# An antibody Fv against Pseudonocardia thioredoxin, change by change

The target was a thioredoxin from Pseudonocardia, possibly a single domain of the protein: MARTRIRELVVVHDARCATCSRIAQELPGCVTVRVRARSCREPRLAEIYPNLPADVAGCWVPAVGVVRTDGQVRWWPGMRGVLGIAPVLRPGSLPVAVRLLREAVAARR

The starting antibody Fv had these variable domains: VH: QVQLVQSGAEVKKPGASVKVSCKASGYISIFYITHWVRQAPGQGLEWIGEFILVLDYTNYNEKFKSKATMTVDTSTNTAYMELSSLRSEDTAVYYCASVPIGVGPVALDYWGQGTLVTVSS VL: DIQMTQSPSSLSASVGDRVTITCSASSSLYSAYWYQQKPGKAPKLLIYDTSNLESGVPSRFSGSGSGTDYTFTISSLQPEDIATYYCQQDSADSLTFGQGTKVEIK

Computed backbone of the complex, before any changes:
């Protein structure tokens, strides 16, 4: 059985949208690792994260980034963000995490 | 551990529809994902899309968005894929596949036996 | 979508030979997955997350690579390894398979 070590989660969201920002505020309580919030409006975000998907960098869709202990980041844009959260989810937090993700994705429109 | 059993072979005329089933037995977690993959005779594997159970959400390969519809009946643990407006080039074996959580959500570890859909005039 | 190109499309080798199959992607991948498909059967996962063997897979199978270039190796080809092998990419929102490599015994 391969062991994947997750150092932290990164949430990329639109900081100018209050409902989009709830995931950044509440997700830390749902997971067992640190959560770093980033705004898609940061002017050099793609330089910080060179593999950031273009539609995330352009504020079209929020994303969950899974940062591994080796420094690699795996991006899960949109609703697939639940797949990135799942390995580090606290027991009983799934409904809250799913709600936060749905709200962030829906608020982009 | 999951076993996937698919419905039997189908022969259809062009323009018809077909609905393929994939019944899962054994333990199904809330993070269960059903993938559908097709293989035309003598050809390679082609991903059609995925259904993510916890989200009730389907992510389609763009090529198949207007052709395929995926659903799951959680009371029977059966996934369905309906293909519409069948053409001869849709002749293929259609597989369902699922993932265990431990190997990641895109590692297709469990496969059904395949369902041959033949579209002929 | 990411395009996957497998090389070679087919090969023939003797029992005991080292066999290498490559998979090139049109853009950088997170990881690659390798499947074996025998005639008339569903594919079988051999390698996940680039280099990890699935449970029950013999140690003669291995995978490596990063970025756009990934390699699958059979260190000593056996008669039961006659099959078609596929790579699969793991992208942000879709899956793509290589076109396959048919492996035969001389």
């Amino acid at each position: 059985m391969a062991r994947t070590r997750i150092r932290e989660l990164v949430v990329v969201h639109d900081a100018r949208c209050a409902t989009c920002s709830r995931i950044a505020q509440e997700l830390p309580g749902c997971v067992t690792v640190r959560v770093r919030a980033r705004s898609c409006r940061e002017p050099r975000l793609a330089e910080i994260y060179p593999n950031l998907p273009a539609d995330v960098a352009g504020c079209w869709v929020p994303a969950v980034g899974v940062v591994r202990t080796d420094g690699q980041v795996r991006w899960w844009p949109g609703m697939r963000g639940v797949l990135g959260i799942a390995p580090v989810l606290r027991p009983g937090s799934l409904p809250v995490a799913v709600r936060l993700l749905r709200e962030a994705v829906a608020a982009r429109r | 551990q999951v076993q996937l059993v698919q419905s039997g072979a189908e022969v259809k005329k062009p323009g018809a529809s077909v609905k393929v089933s994939c019944k899962a037995s054994g333990y199904i977690s809330i993070f269960y994902i059903t993938h559908w993959v097709r293989q035309a005779p003598g050809q390679g594997l082609e991903w059609i899309g995925e259904f993510i159970l916890v989200l009730d959400y389907t992510n389609y390969n763009e090529k198949f968005k207007s052709k395929a519809t995926m659903t799951v009946d959680t009371s029977t643990n059966t996934a369905y894929m309906e293909l519409s407006s069948l053409r001869s080039e849709d002749t293929a074996v259609y597989y369902c596949a699922s993932v265990p959580i431990g190997v990641g959500p895109v590692a297709l570890d469990y496969w059904g036996q395949g369902t041959l859909v033949t579209v002929s005039s | 979508d990411i395009q996957m190109t497998q090389s070679p499309s087919s090969l023939s080798a003797s029992v005991g030979d080292r066999v290498t199959i490559t998979c090139s992607a049109s853009s950088s991948l997170y990881s690659a997955y390798w499947y074996q498909q025998k005639p008339g059967k569903a594919p079988k996962l051999l390698i996940y997350d680039t280099s990890n063997l699935e449970s029950g897979v013999p140690s003669r199978f291995s995978g490596s690579g990063s970025g756009t270039d990934y390699t699958f190796t059979i260190s000593s080809l056996q008669p039961e390894d006659i099959a078609t092998y596929y790579c699969q990419q793991d992208s942000a929102d879709s899956l793509t398979f290589g076109q396959g490599t048919k492996v035969e015994i001389k």

Antibody residues carry VH or VL below, and unprefixed residues belong to the target. Numbering is sequential along each chain. Every structure and binding outcome here was computed, with no affinity measurement behind it.

The starting site had two kinds of surface. Met79, Val82, Leu83, Ala86, Leu94 and Val98 formed a hydrophobic helical face, covered mostly by CDR-H1 and CDR-H2. Beside it, the strand carrying Arg74, Trp75 and Trp76 met the light chain and CDR-H3. Salt bridges joined VL Asp90 to Arg74 and VH Glu50 to Arg80.

Each design was made from, and compared with, the best one so far, called the parent.

## Design 1: VL Y30A

The model suggested that VL Y30A left affinity lower than before. In CDR-L1, VL Tyr30 had lain against Arg74 and hydrogen-bonded to the Trp75 backbone. Alanine did neither, touching Pro53 and Trp75 in a shifted pose. VL Tyr33 and VL Asp49 picked up Arg74, but apparently did not make up for the tyrosine. The starting design remained the parent.

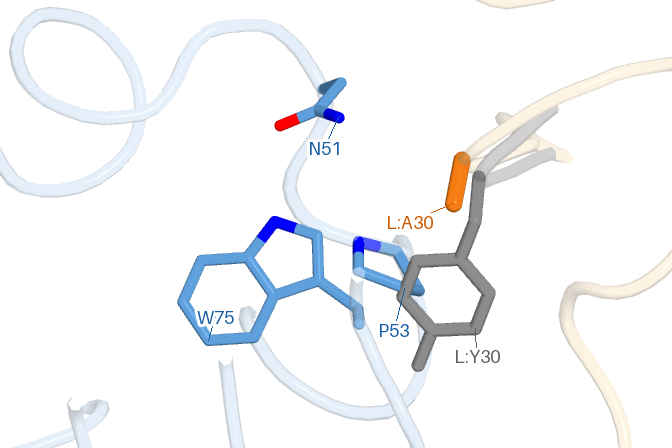
VL Y30A near Asn51, Pro53 and Trp75, with the old binder laid onto the new pose, the old side chain gray, the new one orange and target residues blue. In every panel, a dashed line is a polar contact in that particular model; a bond that most other predictions lack is treated as absent in the text.

## Design 2: VL Y30M

Predicted affinity after VL Y30M was reduced. Methionine still reached Arg74, but the hydrogen bond to Trp75 was gone. The pose shifted, separating VH Ile30 from Leu94 and VH Tyr57 from Met79. Taken with the alanine result, this suggested that tyrosine's ring and hydroxyl helped seat the Fv in a way that a flexible hydrophobe could not. The change was dropped.

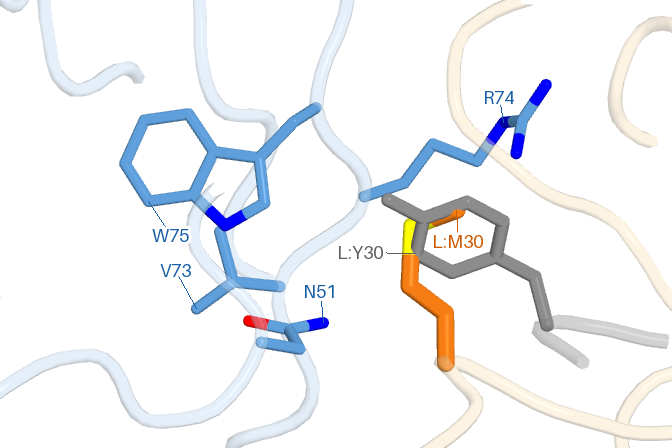
VL Y30M beside Asn51, Val73, Arg74 and Trp75.

## Design 3: VH G104F

For VH G104F, the computed change in binding was a large increase. The CDR-H3 glycine had made no steady contact, and the phenylalanine only grazed Arg68, so direct packing explained little. More happened around it: VH Ile101 reached Ala86 as VH Phe31 let go of it, VH Val103 met Pro87, and VL Asp49 formed a salt bridge with Arg68. Replacing a flexible glycine may have favored a better-fitting loop conformation. This design became the parent.

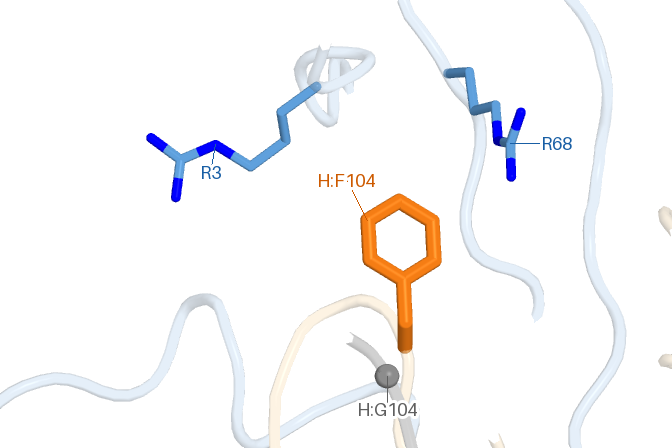
VH G104F with Arg3 and Arg68.

## Design 4: VH E50F

Predicted binding by the VH E50F variant trailed that of the parent. The CDR-H2 glutamate had paired with Arg80, whereas phenylalanine merely rested against it. VH Tyr57 also came against that arginine and VL Asp93 supplied a new salt bridge, while VH Leu55 lost its backbone hydrogen bond to Arg102. A carboxylate at this position seemed to suit Arg80 better than a ring did, and the glutamate stayed.

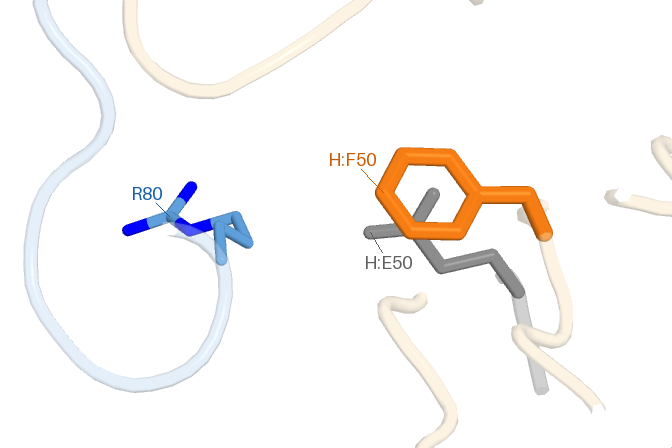
VH E50F next to Arg80.

## Design 5: VH L55D

According to the model, VH L55D left affinity far lower than before. The CDR-H2 leucine had nestled among Met79, Val82 and Val98. Aspartate kept Met79 and the backbone hydrogen bond to Arg102, but lost the valines. The likely cost was giving up hydrophobic packing while putting a charge on a nonpolar patch, even with an arginine nearby. The parent was retained.

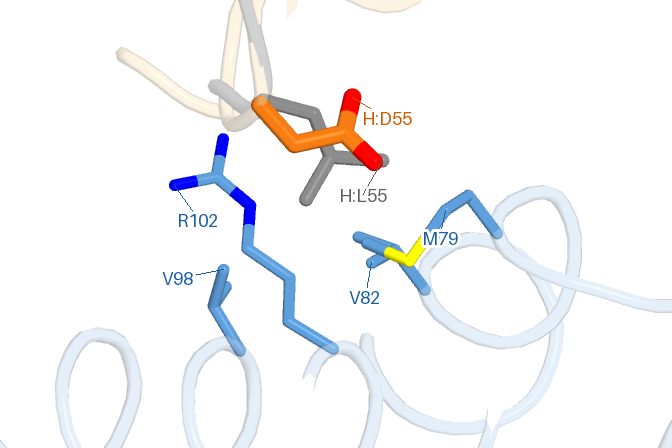
VH L55D among Met79, Val82, Val98 and Arg102.

## Design 6: VH G102F and VL N52S

After VH G102F and VL N52S together, predicted affinity improved. VH Gly102 had only skimmed Leu83 and Pro87, while the phenylalanine settled on Ala86. In CDR-L2, VL Asn52 had brushed Ala2, and serine made no steady contact.

CDR-H3 also traded contacts. VH Ile101 gained Leu94 and VH Phe104 made a main-chain hydrogen bond with Arg3, while VH Val103 left Pro87 and VH Pro105 left Trp76 and Leu83. Extra hydrophobic coverage was a plausible reason for the gain, but neither change was tested alone. Both were carried forward.

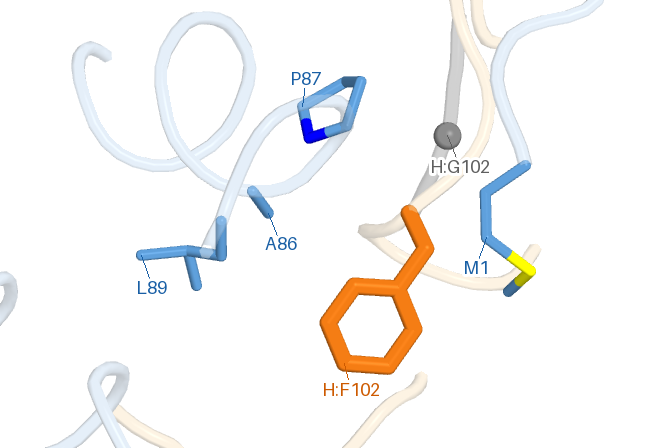
VH G102F with Met1, Ala86, Pro87 and Leu89.

## Design 7: VL L95V

VL L95V made essentially no difference to computed binding. The CDR-L3 leucine had been just within reach of Arg80, and the shorter valine had no steady partner, so there was probably little to lose. New contacts from VL Tyr30 to Val73 and from VL Asp93 to Arg80 brought no net benefit. The leucine was kept.

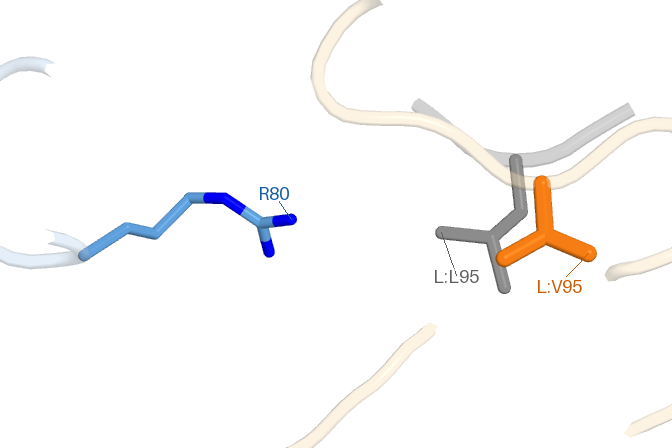
VL L95V near Arg80.

## Design 8: VH I101F and VH F104D

The variant with VH I101F and VH F104D was predicted to bind less well than the parent. At VH 101, phenylalanine preserved the packing on Leu83 and Ala86 but lost Leu94. In the parent, VH Phe104 lay against Thr4, Ile6, Val66, Arg68, Arg74 and Pro87, with main-chain hydrogen bonds to Arg3 and Thr4. Aspartate exchanged all of this for a salt bridge to Arg74.

VH Phe102 also left Ala86, and VH Asp109 lost its salt bridge to Arg3. Removing the ring from its partly hydrophobic pocket looked costly, though the paired changes could not be separated. Neither was kept.

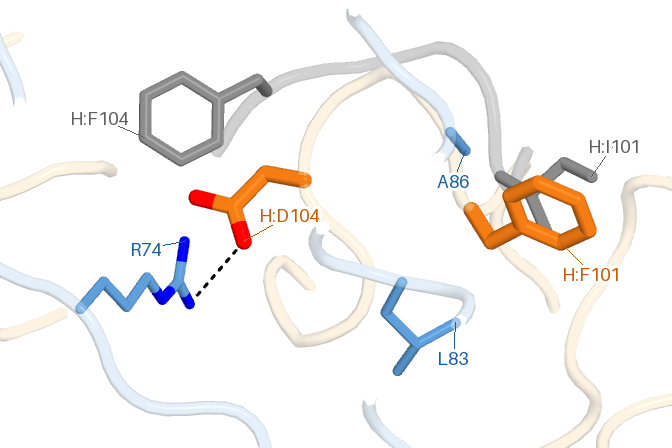
VH F104D and VH I101F with Arg74, Leu83 and Ala86, the old binder laid onto the new pose.

## Design 9: VL A92E

The model suggested that VL A92E left affinity about where it was. The CDR-L3 alanine had only a glancing contact with Arg80 in the parent. Glutamate packed on Pro77 and made a backbone hydrogen bond to Arg80, much as alanine had in the starting design. Its charge found no salt bridge, which may be why it added nothing. The parent stood.

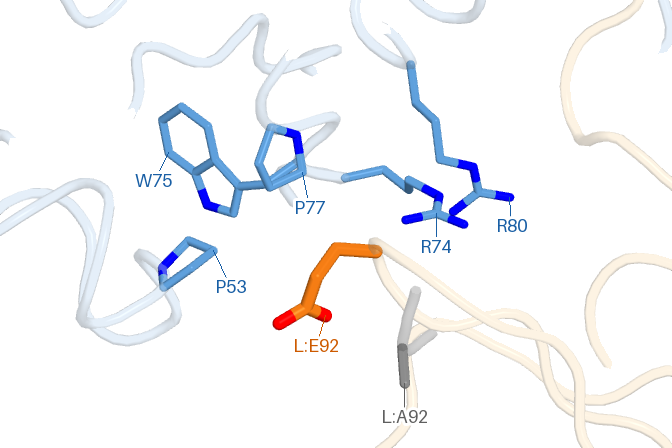
VL A92E with Pro53, Arg74, Trp75, Pro77 and Arg80.

## Design 10: VH F104Y and VH D109R

Expected affinity after VH F104Y and VH D109R was roughly unchanged. Tyrosine held on to Ile6, Val66 and Pro87, but lost the main-chain hydrogen bonds and the packing on Thr4, Arg68 and Arg74. At VH 109, arginine gave up the salt bridge to Arg3, and VL Tyr48 lost that residue too. Unless the changes offset each other, an aromatic ring on the hydrophobic residues mattered more than the polar links around it. Neither change was adopted.

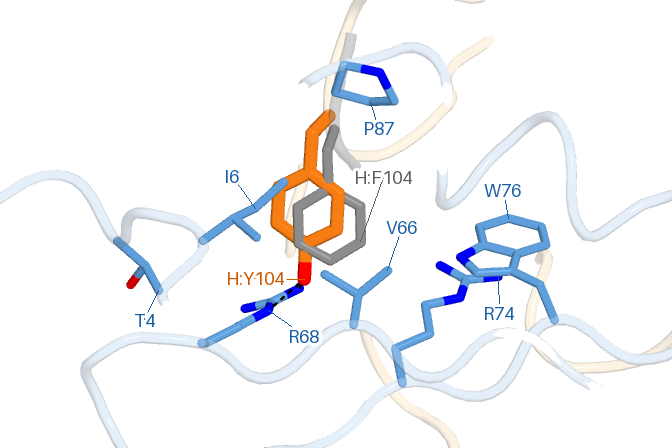
VH F104Y with Thr4, Ile6, Val66, Arg68, Arg74, Trp76 and Pro87.

## Design 11: VH L55V

With VH L55V, computed binding increased. Like leucine, valine packed on Met79, Val82 and Val98, although the backbone hydrogen bond to Arg102 disappeared. VH Ile101 also lost Leu94, and VH Phe104 lost its packing on Thr4. These contacts did not explain the gain, though a compact, branched side chain may have fitted with less strain. Set beside the aspartate result, this pointed to hydrophobic packing as the position's main job. This design became the parent.

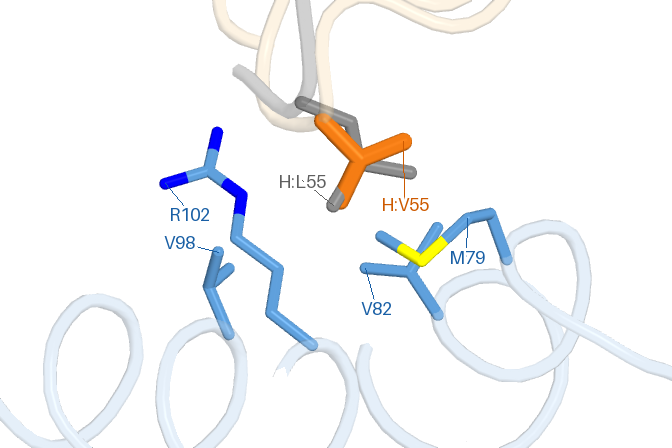
VH L55V among Met79, Val82, Val98 and Arg102.

## Design 12: VH F104G and VL Y30V

Modelled binding by the variant carrying VH F104G and VL Y30V fell short of the parent's. Glycine gave up the packing on Ile6, Val66 and Arg74 and only brushed Trp76, Leu83 and Pro87. VL Val30 touched Arg68, Gln72 and Arg74 but lacked tyrosine's hydrogen bond to Trp75. New hydrogen bonds from VH Val103 to Arg3 and VL Ser31 to Arg68 did not compensate. Earlier single changes had favored the aromatic residue at each position, so both losses probably contributed. The pair was discarded.

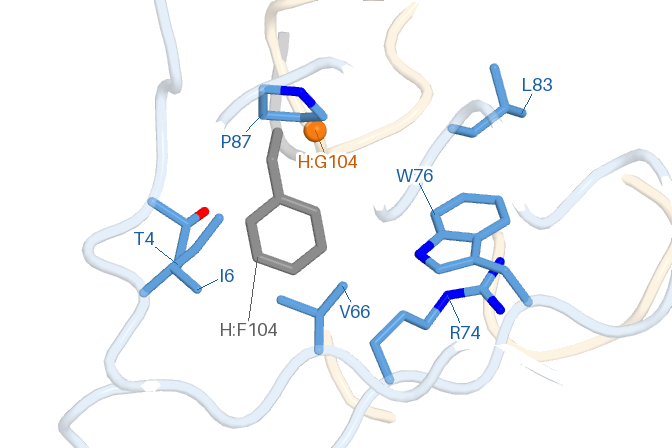
VH F104G with Thr4, Ile6, Val66, Arg74, Trp76, Leu83 and Pro87.

## Design 13: VH I101D

In the model, VH I101D left affinity lower than before. Isoleucine had covered Leu83 and Ala86, whereas aspartate made no steady contact. The pose shifted: VH Ile33 came off Leu83 and VH Tyr57 off Arg80, although VH Phe31 regained Ala86. As at VH 55, a carboxylate seemed a poor match for the hydrophobic face. The isoleucine stayed.

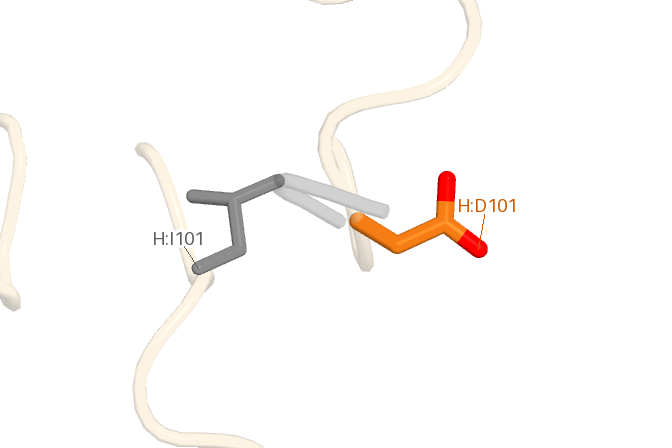
VH I101D, with the old binder laid onto the new pose and no target residue close enough to draw.

## Design 14: VH D109Y

Predicted affinity after VH D109Y was about the same. The salt bridge to Arg3 vanished, and tyrosine found no steady partner. VH Val103 also left Arg3, and VH Phe104 lost its main-chain hydrogen bonds to Arg3 and Thr4. In agreement with design 10, these links to the N-terminal loop appeared to contribute little. The parent was unchanged.

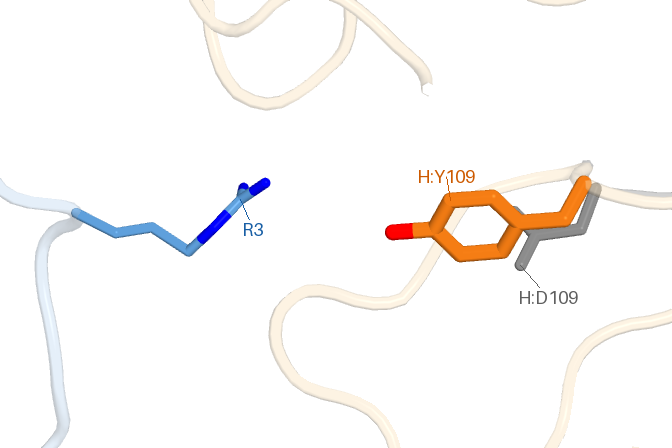
VH D109Y near Arg3.

## Design 15: VH D56T

For VH D56T, the calculation showed no appreciable change in binding. Aspartate and threonine alike made only marginal contact with Arg102, so the charge at this CDR-H2 position was probably doing little. The change was not carried forward.

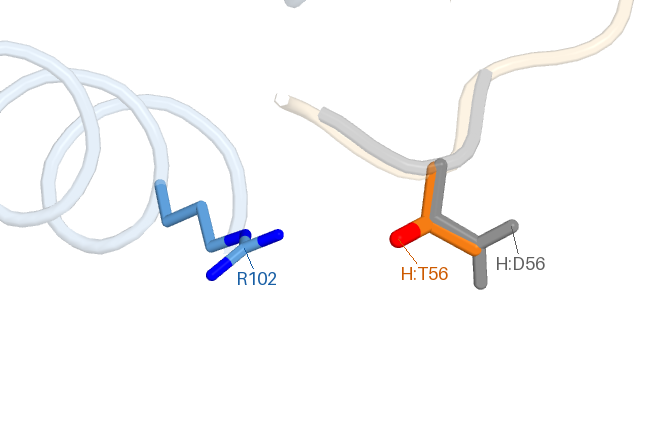
VH D56T near Arg102.

## The best design

Design 11 was the best overall, with a confidently modelled interface and predicted binding far better than at the start. It carried VH L55V, VH G102F, VH G104F and VL N52S.

Its sequence was: VH: QVQLVQSGAEVKKPGASVKVSCKASGYISIFYITHWVRQAPGQGLEWIGEFILVVDYTNYNEKFKSKATMTVDTSTNTAYMELSSLRSEDTAVYYCASVPIFVFPVALDYWGQGTLVTVSS VL: DIQMTQSPSSLSASVGDRVTITCSASSSLYSAYWYQQKPGKAPKLLIYDTSSLESGVPSRFSGSGSGTDYTFTISSLQPEDIATYYCQQDSADSLTFGQGTKVEIK

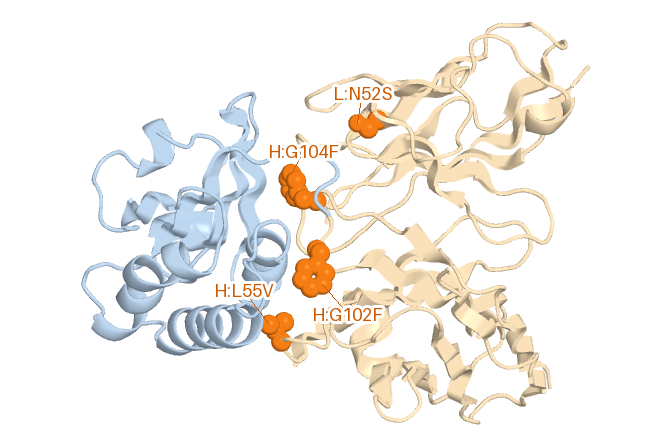
The whole final complex, with the target pale blue, the binder pale orange and side chains that differ from the start as orange spheres.

## What this target wants from a binder

The predictions favored hydrophobic side chains on the helical face: valine at VH 55 against Met79, Val82 and Val98, and isoleucine at VH 101 against Leu83 and Ala86. They also favored an aromatic ring at VH 104, where phenylalanine gave the largest predicted gain and eventually lay against Ile6, Val66 and Pro87. Phenylalanine at VH 102 may have helped, but was only tested alongside VL N52S.

The polar residues worth keeping were VL Tyr30, against Arg74 and the Trp75 backbone, and VH Glu50, paired with Arg80. Changes at VH 56, VH 109, VL 92 and VL 95 had little computed effect.

The models argued against aspartate on the hydrophobic face, against removing the rings at VH 104 or VL 30, and against adding acidic residues simply because the target is rich in arginine.